The target was a sulfurtransferase TusA family protein from Methylocystaceae.

Target sequence (residues cited without a prefix): MSRGCGFDLRGLRCPLPALKAKRALGRARTGEQIVVISDDPLAGIDVPNAAREAGGEIVSVEPDGAASRFTMRKPG

Starting antibody Fv (H: heavy, L: light, each numbered sequentially): VH: EVQLVESGGGLVQPGGSLRLSCAASEFTFSSYRMSWVRQAPGKGLEWVSVIDTGGRTYYADSVKGRFTISRDNSKNTLYLQMNSLRAEDTGVYYCARIVRSYFDYWGQGTLVTVSS VL: DIQMTQSPSSLSASVGDRVTITCQASQDDLPPVNWYQQKPGKAPKLLIFDDDKLQTGVPSRFSASGSGTDFTFTISSLQPEDIATYYCHQGSIFTSTFGQGTRLEIK

A model of the two together, with the target as the first chain:
């Protein structure tokens, strides 16, 4: 899988991490993975919700220092 | 003010090795992703490598397998180990700090010349 | 893979002219586009980040806009000190790509 779709969103706050995650999934091809890094305290709720609203799924959520790394996929 | 100072450049023959260092000061080095960017004489900027805060590394295809980026947070120092050097690796190597997707501070660069 | 196609490769203009430089990204605009100025013999300097935001201390004659794959950088009234090479840039977690550069000269 290509990893060219990855976005470091540290410093951005609600609603931006969720909006960017949703836009990324809306433009993704079937089966493509999207990675978003966010340190927004609300990202643990907002990013997965935005992914589901865009028809995507959360593959994993991993810590990355004080941030979280969200891996999402557009199902096919 | 953020300072980045590169060193370790020089003249080396094809197939040789060099190790570049970038001394960082005036910021919390361990909190930032860091990058190397190079520029061949008279040419444009070419991204080389990035290391994140958790130690993950990524490379341009042109240097994969030959270059290794690393960091020592206790010494506030970024490194680039360059092996199997080629003439096309000649250029000025810049150390840069990353915020999200952009490079907000750059060093002044160190020259690497690969020539027989 | 992110690729940036920047045009023109070189440009001559008079003091006071409006200067426009364009970049086309091979992917959509989700990674923001950034713009750097590099004067001869110096390191690059960040001018514009996150598509359209001016870095502190950068004169307001510099601006940028764009969406999708098409991005524009503008100097509204060219000054003599603006002689430099300008680069667009787009970066993700995994990779980073610069345009080929635009060398700007004064007529």
């Amino acid at each position: 899988m290509s990893r060219g779709c990855g976005f470091d969103l540290r410093g951005l706050r609600c609603p931006l991490p969720a909006l960017k995650a949703k836009r990324a999934l809306g433009r993704a091809r079937t089966g493509e993975q999207i990675v978003v890094i966010s340190d927004d305290p609300l990202a643990g709720i907002d990013v997965p919700n935005a992914a589901r609203e865009a028809g995507g799924e959360i593959v994993s959520v991993e810590p990355d220092g004080a941030a979280s790394r969200f891996t999402m996929r557009k199902p096919g | 003010e953020v300072q980045l100072v590169e060193s370790g450049g020089g003249l080396v023959q094809p197939g040789g090795s060099l190790r570049l260092s970038c001394a960082a000061s005036e910021f919390t080095f361990s909190s930032y992703r860091m990058s190397w960017v190079r520029q061949a004489p008279g040419k444009g900027l070419e991204w080389v490598s990035v290391i994140d805060t958790g130690g993950r590394t990524y490379y341009a295809d042109s240097v994969k397998g030959r270059f290794t980026i690393s960091r020592d947070n206790s010494k506030n120092t970024l490194y680039l180990q360059m092996n199997s050097l080629r003439a096309e690796d000649t250029g000025v190597y810049y150390c840069a700090r990353i915020v999200r997707s952009y490079f907000d501070y750059w060093g002044q660069g160190t020259l690497v010349t690969v020539s027989s | 893979d992110i690729q940036m196609t920047q045009s023109p490769s070189s440009l001559s203009a008079s003091v006071g002219d409006r200067v426009t430089i364009t970049c086309q990204a091979s992917q959509d605009d989700l990674p923001p586009v950034n713009w750097y100025q590099q004067k001869p013999g110096k390191a690059p300097k960040l001018l514009i980040f996150d598509d359209d935001k001016l870095q502190t201390g950068v004169p307001s004659r510099f601006s940028a806009s764009g969406s999708g794959t098409d991005f524009t950088f503008t100097i509204s009234s060219l000054q003599p000190e603006d002689i430099a090479t300008y680069y667009c840039h787009q970066g993700s977690i995994f990779t980073s790509t610069f345009g080929q550069g635009t060398r700007l000269e004064i007529k």

All structures and effects described here were predicted computationally, not measured.

## Trial 1: CDR-L1 and CDR-L3

L:L30F + L:S92W was expected to reduce affinity. L:Leu30 had packed against Phe7 and Ala24, whereas phenylalanine retained only Phe7. L:Trp92 also reached Phe7, but H:Arg100 lost its contact with Leu12 and its hydrogen bond to the Arg10 backbone. These losses may have outweighed new interactions with Arg3 and Arg27.

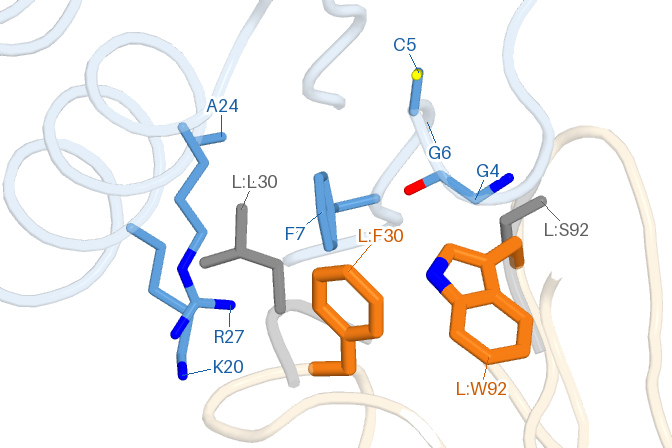
L:L30F + L:S92W near Gly4, Phe7 and Ala24, with old side chains gray, new ones orange and target residues blue. Here and below, any dashes link polar atoms that lie close in one sampled model; the text goes by what most predictions agree on, which may be fewer bonds.

## Trial 2: L:Pro32

Predicted affinity increased with L:P32D. The CDR-L1 proline had made no steady target contact, while aspartate formed a salt bridge with Lys20, plausibly suiting a helix that also carries Arg23 and Arg27. This variant became the working design.

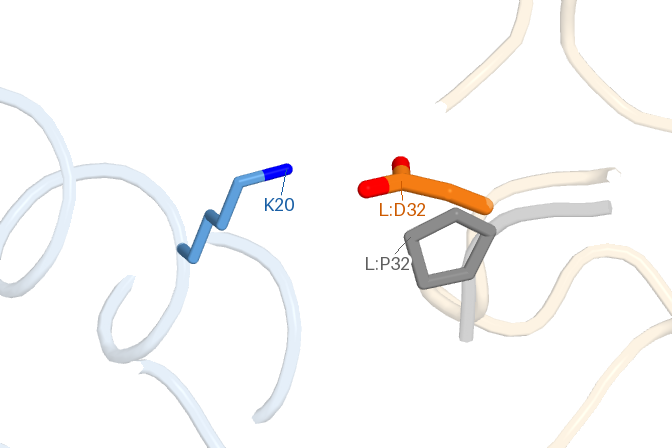
L:P32D beside Lys20.

## Trial 3: L:Pro31 and L:Asp32

L:P31I + L:D32S was predicted to be neutral and was not retained. Serine gave up the Lys20 salt bridge, while isoleucine added Gly4 to the proline's contact with Phe7. L:Leu30 gained a backbone hydrogen bond to Lys20 and packing against Arg27, so gains and losses may have cancelled.

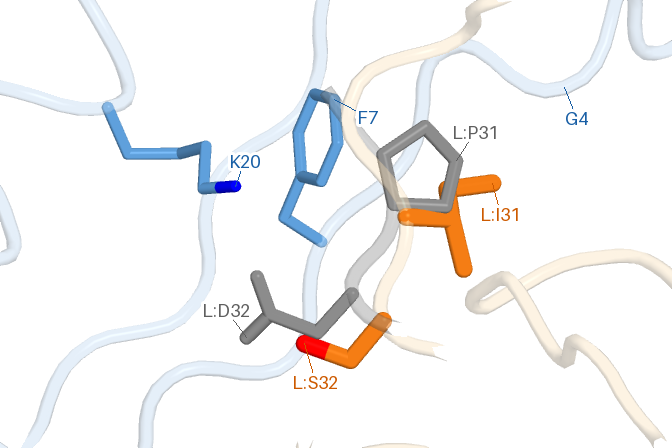
L:P31I + L:D32S with Gly4, Phe7 and Lys20.

## Trial 4: L:Phe94

L:F94W left predicted affinity essentially unchanged, and the working design stood. Both CDR-L3 rings covered Cys5, Gly6 and Val35. Tryptophan traded Met1 for Arg3 and Gly4, while L:Ile93 lost Ile37, suggesting that the larger ring fitted without net advantage.

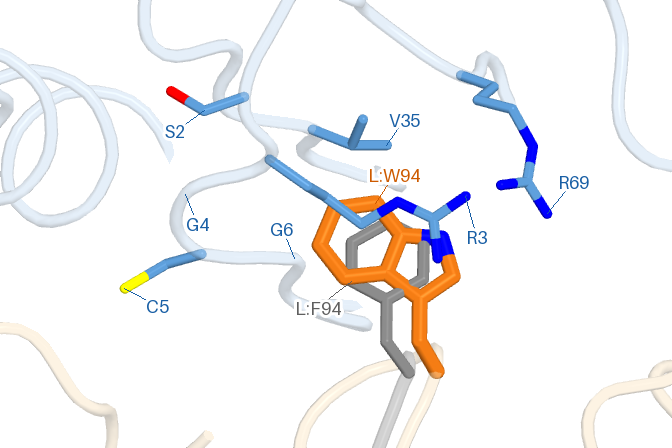
L:F94W against Arg3 to Gly6 and Val35.

## Trial 5: CDR-H2 and CDR-L1

H:R56E + L:L30M was expected to give a weaker binder. H:Arg56 had formed a salt bridge with Glu62 and packed against Arg69; glutamate, perhaps repelled by Glu62, held no steady contact. Methionine reached Arg27 but left Phe7, so either mutation could have been responsible.

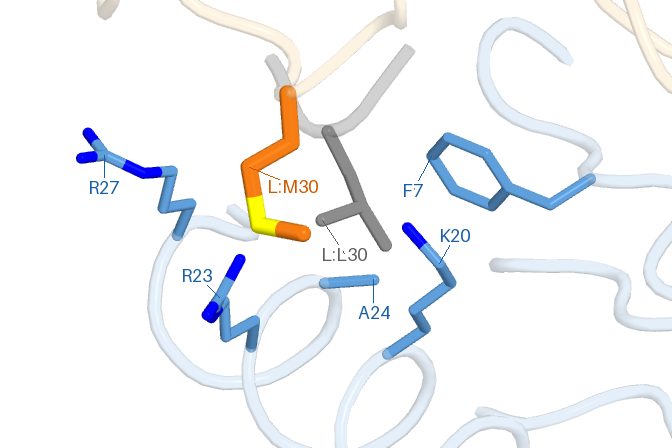
L:L30M among Phe7, Arg23, Ala24 and Arg27.

## Trial 6: CDR-H1 and CDR-H3

H:R33H + H:R100N was predicted to be strongly deleterious. H:Arg33 had formed a salt bridge with Asp8, while H:Arg100 had lain along Asp8, Leu9, Arg10 and Leu12, hydrogen bonding to the Arg10 backbone. Both replacements were shorter and largely uncharged, but the complex could not be modelled reliably, leaving their contacts unknown.

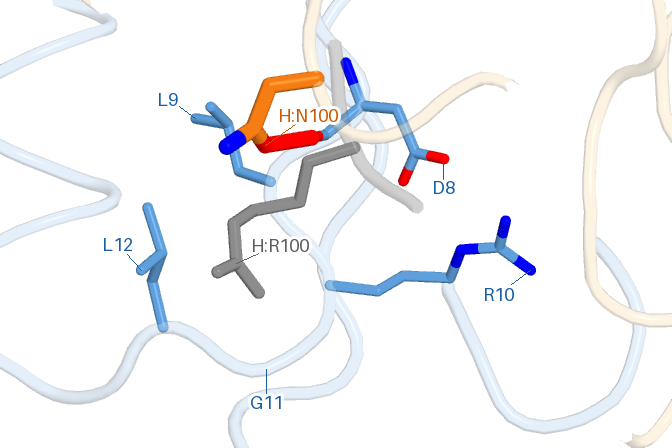
H:R100N beside target residues Asp8 to Leu12.

## Trial 7: H:Arg33 and L:Phe94

Predicted affinity decreased sharply with H:R33H + L:F94Y, and again no dependable binding mode emerged. Histidine probably could not maintain the Asp8 salt bridge, although tyrosine also introduced a hydroxyl where phenylalanine had packed near Val35. The recurrence of H:R33H made it a suspect without isolating its effect.

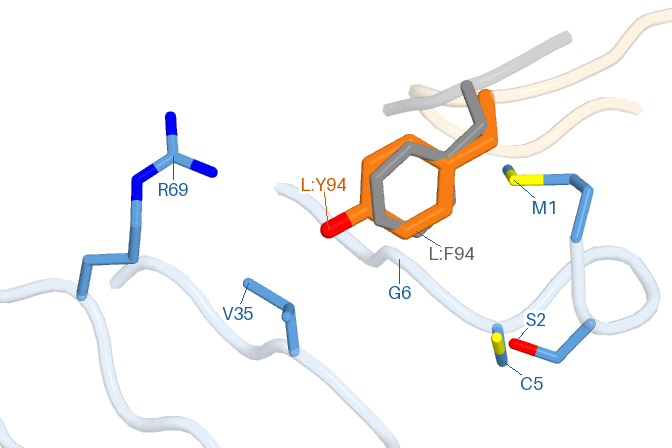
L:F94Y near Met1, Cys5, Gly6 and Val35.

## Trial 8: Valine at L:94

L:F94V was expected to reduce affinity greatly, and the antibody's placement became uncertain. Valine is hydrophobic but probably too small to replace the ring that had spanned Cys5, Gly6 and Val35.

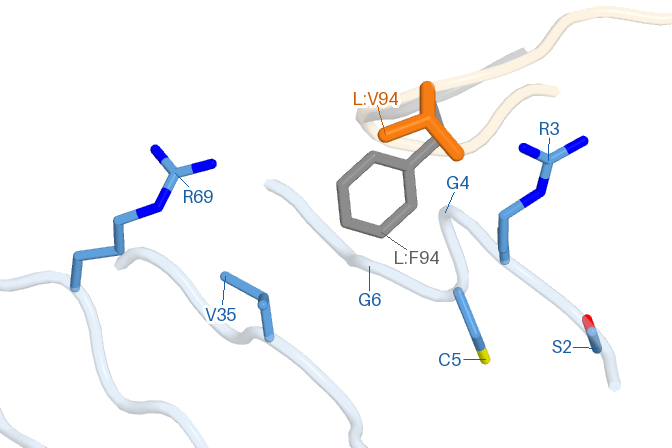
L:F94V near Cys5, Gly6 and Val35.

## Trial 9: Glutamine at L:94

L:F94Q was expected to yield a much weaker binder. Glutamine hydrogen bonded to the Gly6 backbone but retained only Cys5 among the ring's packing partners. L:Ile93 also lost Val35, and L:Leu30 lost Arg23. One polar bond apparently could not replace broad aromatic packing.

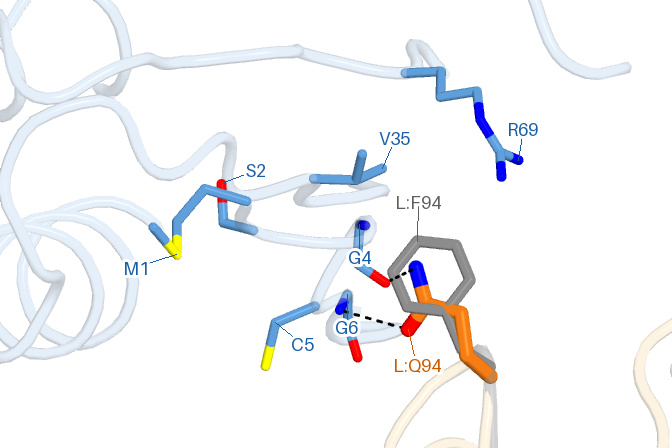
L:F94Q with Cys5, Gly6 and Val35.

## Trial 10: L:Pro31

L:P31R was predicted to be beneficial and entered the working design. Its own contacts did not explain this, since arginine only grazed Gly4 and Phe7 where proline had packed against Phe7. L:Asp32 lost its salt bridge, but L:Leu30 gained a backbone hydrogen bond to Lys20 and packing against Arg27. Removing proline may have let the loop resettle, as in trial 3.

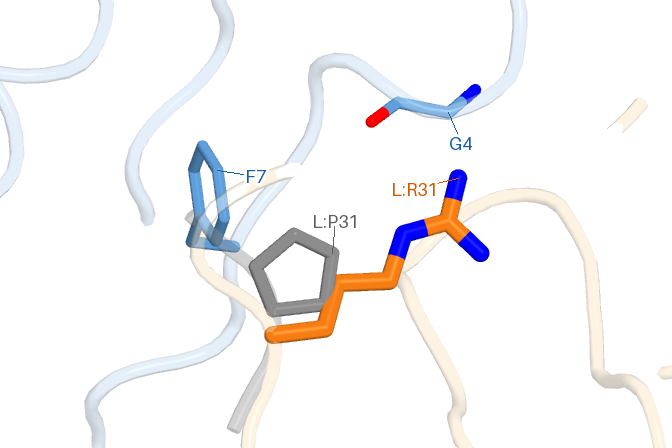
L:P31R near Gly4 and Phe7.

## Trial 11: L:Arg31 and L:Ser92

With L:R31F + L:S92W, predicted affinity decreased steeply. Phenylalanine packed against Gly6 and Phe7, but tryptophan gave up the serine's Gly4 contact and scarcely reached Gly6. L:Leu30 lost its hydrogen bond to Lys20, and H:Arg33 its packing against Asp8. Two added rings may have crowded the interface.

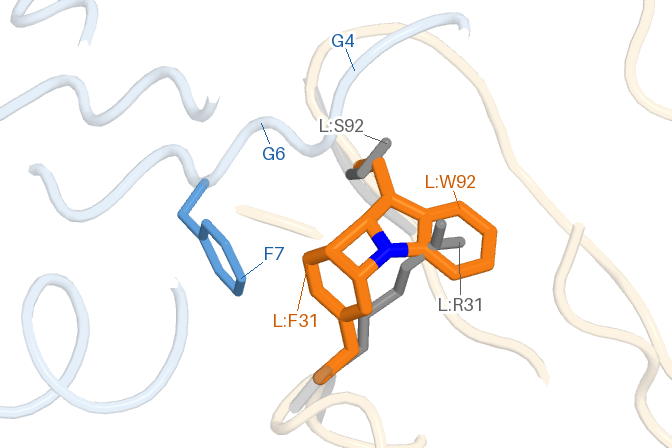
L:R31F + L:S92W around Gly4, Gly6 and Phe7.

## Trial 12: L:Leu30

L:L30R was predicted to be highly deleterious. Leucine had packed against Phe7, Arg23, Ala24 and Arg27, whereas arginine kept only the two target arginines and lost the backbone hydrogen bond to Lys20. A positive charge probably suited neither the hydrophobic patch nor its basic rim.

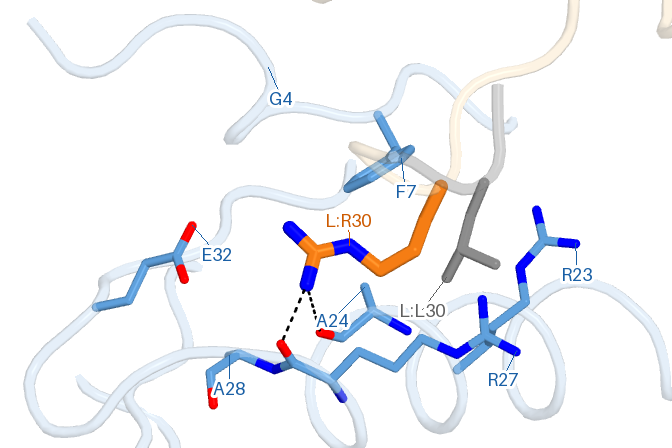
L:L30R among Phe7, Arg23, Ala24 and Arg27.

## Trial 13: L:Asp29 and L:Leu30

L:D29E + L:L30I was expected to reduce affinity. Both acids at L:29 made only marginal contact. Isoleucine preserved packing along the helix but lost Phe7 and the Lys20 hydrogen bond, making its different branching the likelier, though unconfirmed, cause.

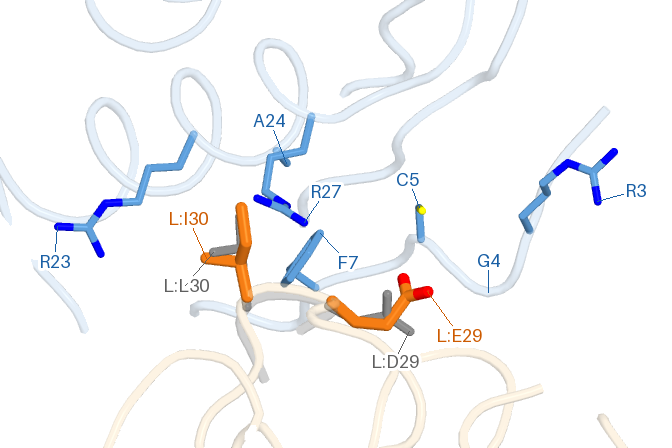
L:D29E + L:L30I near Cys5, Phe7, Arg23, Ala24 and Arg27.

## Trial 14: L:Arg31 and L:Phe94

L:R31Y + L:F94W was expected to enhance affinity, and both mutations were carried forward. Unlike the loosely engaged arginine, tyrosine packed against Cys5 and Phe7 and hydrogen bonded to the Gly6 backbone. Tryptophan added Arg3 and Gly4, although H:Tyr58 lost a hydrogen bond to Arg69 and L:Ile93 lost Ile37. The earlier neutrality of L:F94W pointed toward tyrosine, but that result came from a different background.

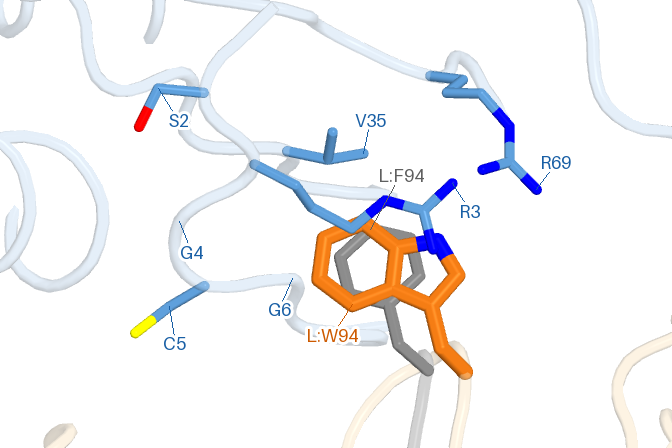
L:F94W beside Arg3 to Gly6 and Val35.

## Trial 15: H:Gly54 and H:Arg100

H:G54Q + H:R100L was expected to produce a far weaker binder, with no trustworthy model of the complex. Glutamine added bulk where the CDR-H2 glycine had just brushed Asp64, and leucine lacked the arginine's reach and polar tip for the Asp8 to Leu12 segment. Their effects could not be separated.

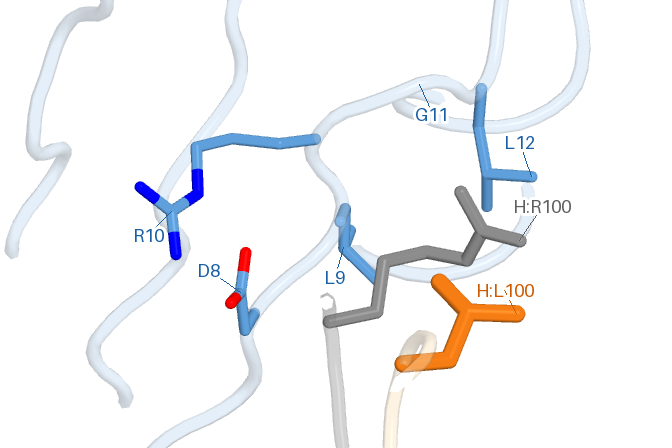
H:R100L near target residues Asp8 to Leu12.

## Trial 16: H:Arg100

Predicted affinity decreased markedly with H:R100A. Alanine made only glancing contact with Asp8 and Arg10, losing the arginine's packing and its hydrogen bond to the Arg10 backbone. Although L:Asp32 regained its Lys20 salt bridge, this single mutation indicated that the long CDR-H3 side chain was a principal anchor.

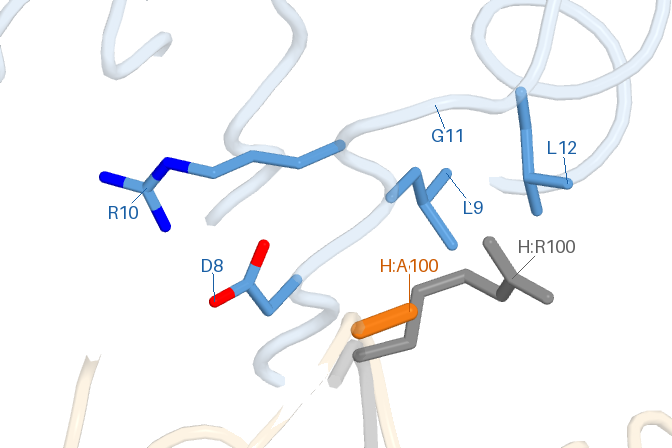
H:R100A facing Asp8, Leu9, Arg10 and Leu12.

## Trial 17: L:Leu30 and L:Ile93

L:L30F + L:I93F was predicted to be severely deleterious. L:Phe30 kept all the leucine's contacts, while the Arg27 salt bridge passed from L:Asp28 to L:Asp29. L:Phe93 preserved the backbone hydrogen bond with Gly6 but exchanged Phe7, Asp8 and Val35 for Ile37 and Arg69, suggesting that the ring did not fit the isoleucine's site.

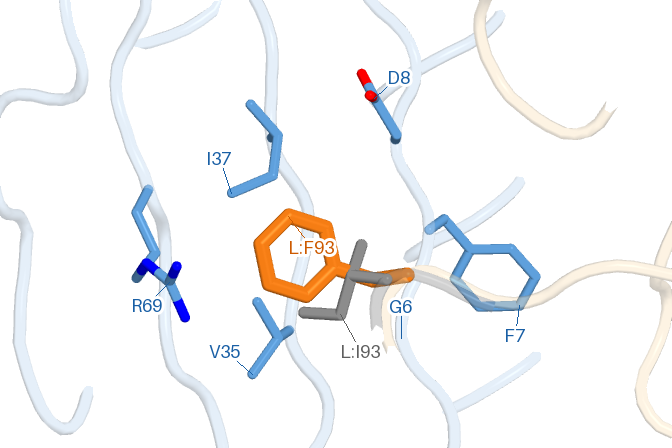
L:I93F among Gly6, Phe7, Asp8, Val35, Ile37 and Arg69.

## The resulting design

The best design, from trial 14, carried L:P31Y + L:P32D + L:F94W. It had a confidently modelled interface and was expected to be a much stronger binder than the starting antibody.

Final sequence: VH: EVQLVESGGGLVQPGGSLRLSCAASEFTFSSYRMSWVRQAPGKGLEWVSVIDTGGRTYYADSVKGRFTISRDNSKNTLYLQMNSLRAEDTGVYYCARIVRSYFDYWGQGTLVTVSS VL: DIQMTQSPSSLSASVGDRVTITCQASQDDLYDVNWYQQKPGKAPKLLIFDDDKLQTGVPSRFSASGSGTDFTFTISSLQPEDIATYYCHQGSIWTSTFGQGTRLEIK

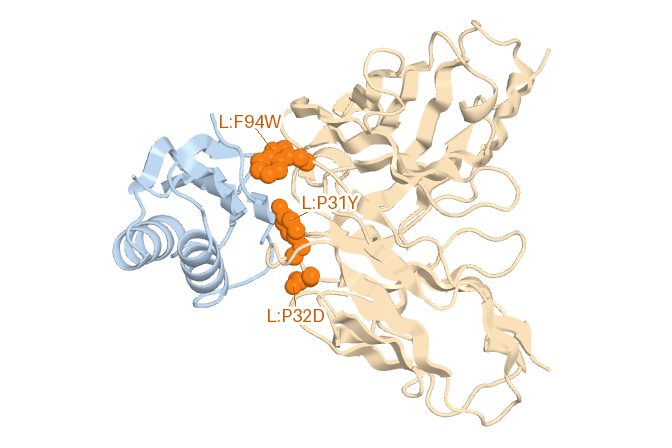
The final complex, with the target pale blue, the antibody pale orange and side chains differing from the start as orange spheres.

The predictions favored keeping arginine at H:100, along the Asp8 to Leu12 segment. They also supported H:Arg33 opposite Asp8 and H:Arg56 opposite Glu62 and Asp64, although neither was mutated alone. H:Asp52 paired with Arg69, H:Thr53 with Asp64 and L:Asp28 with Arg27, but these positions went untested.

On the light chain, the predictions favored phenylalanine or tryptophan at L:94 over Cys5, Gly6 and Val35, flanked by isoleucine at L:93. Leucine remained the preferred residue at L:30, bridging Phe7 and the basic helix, while tyrosine at L:31 combined packing with a hydrogen bond to the target backbone. Aspartate at L:32 was predicted to help when introduced, though its Lys20 salt bridge was absent from the final model.

The clearest changes to avoid were truncating H:Arg100, placing a small or polar residue at L:94, and putting a positive charge at L:30. Tryptophan at L:92 and phenylalanine at L:93 also appeared unfavorable, but only on the evidence of paired mutations.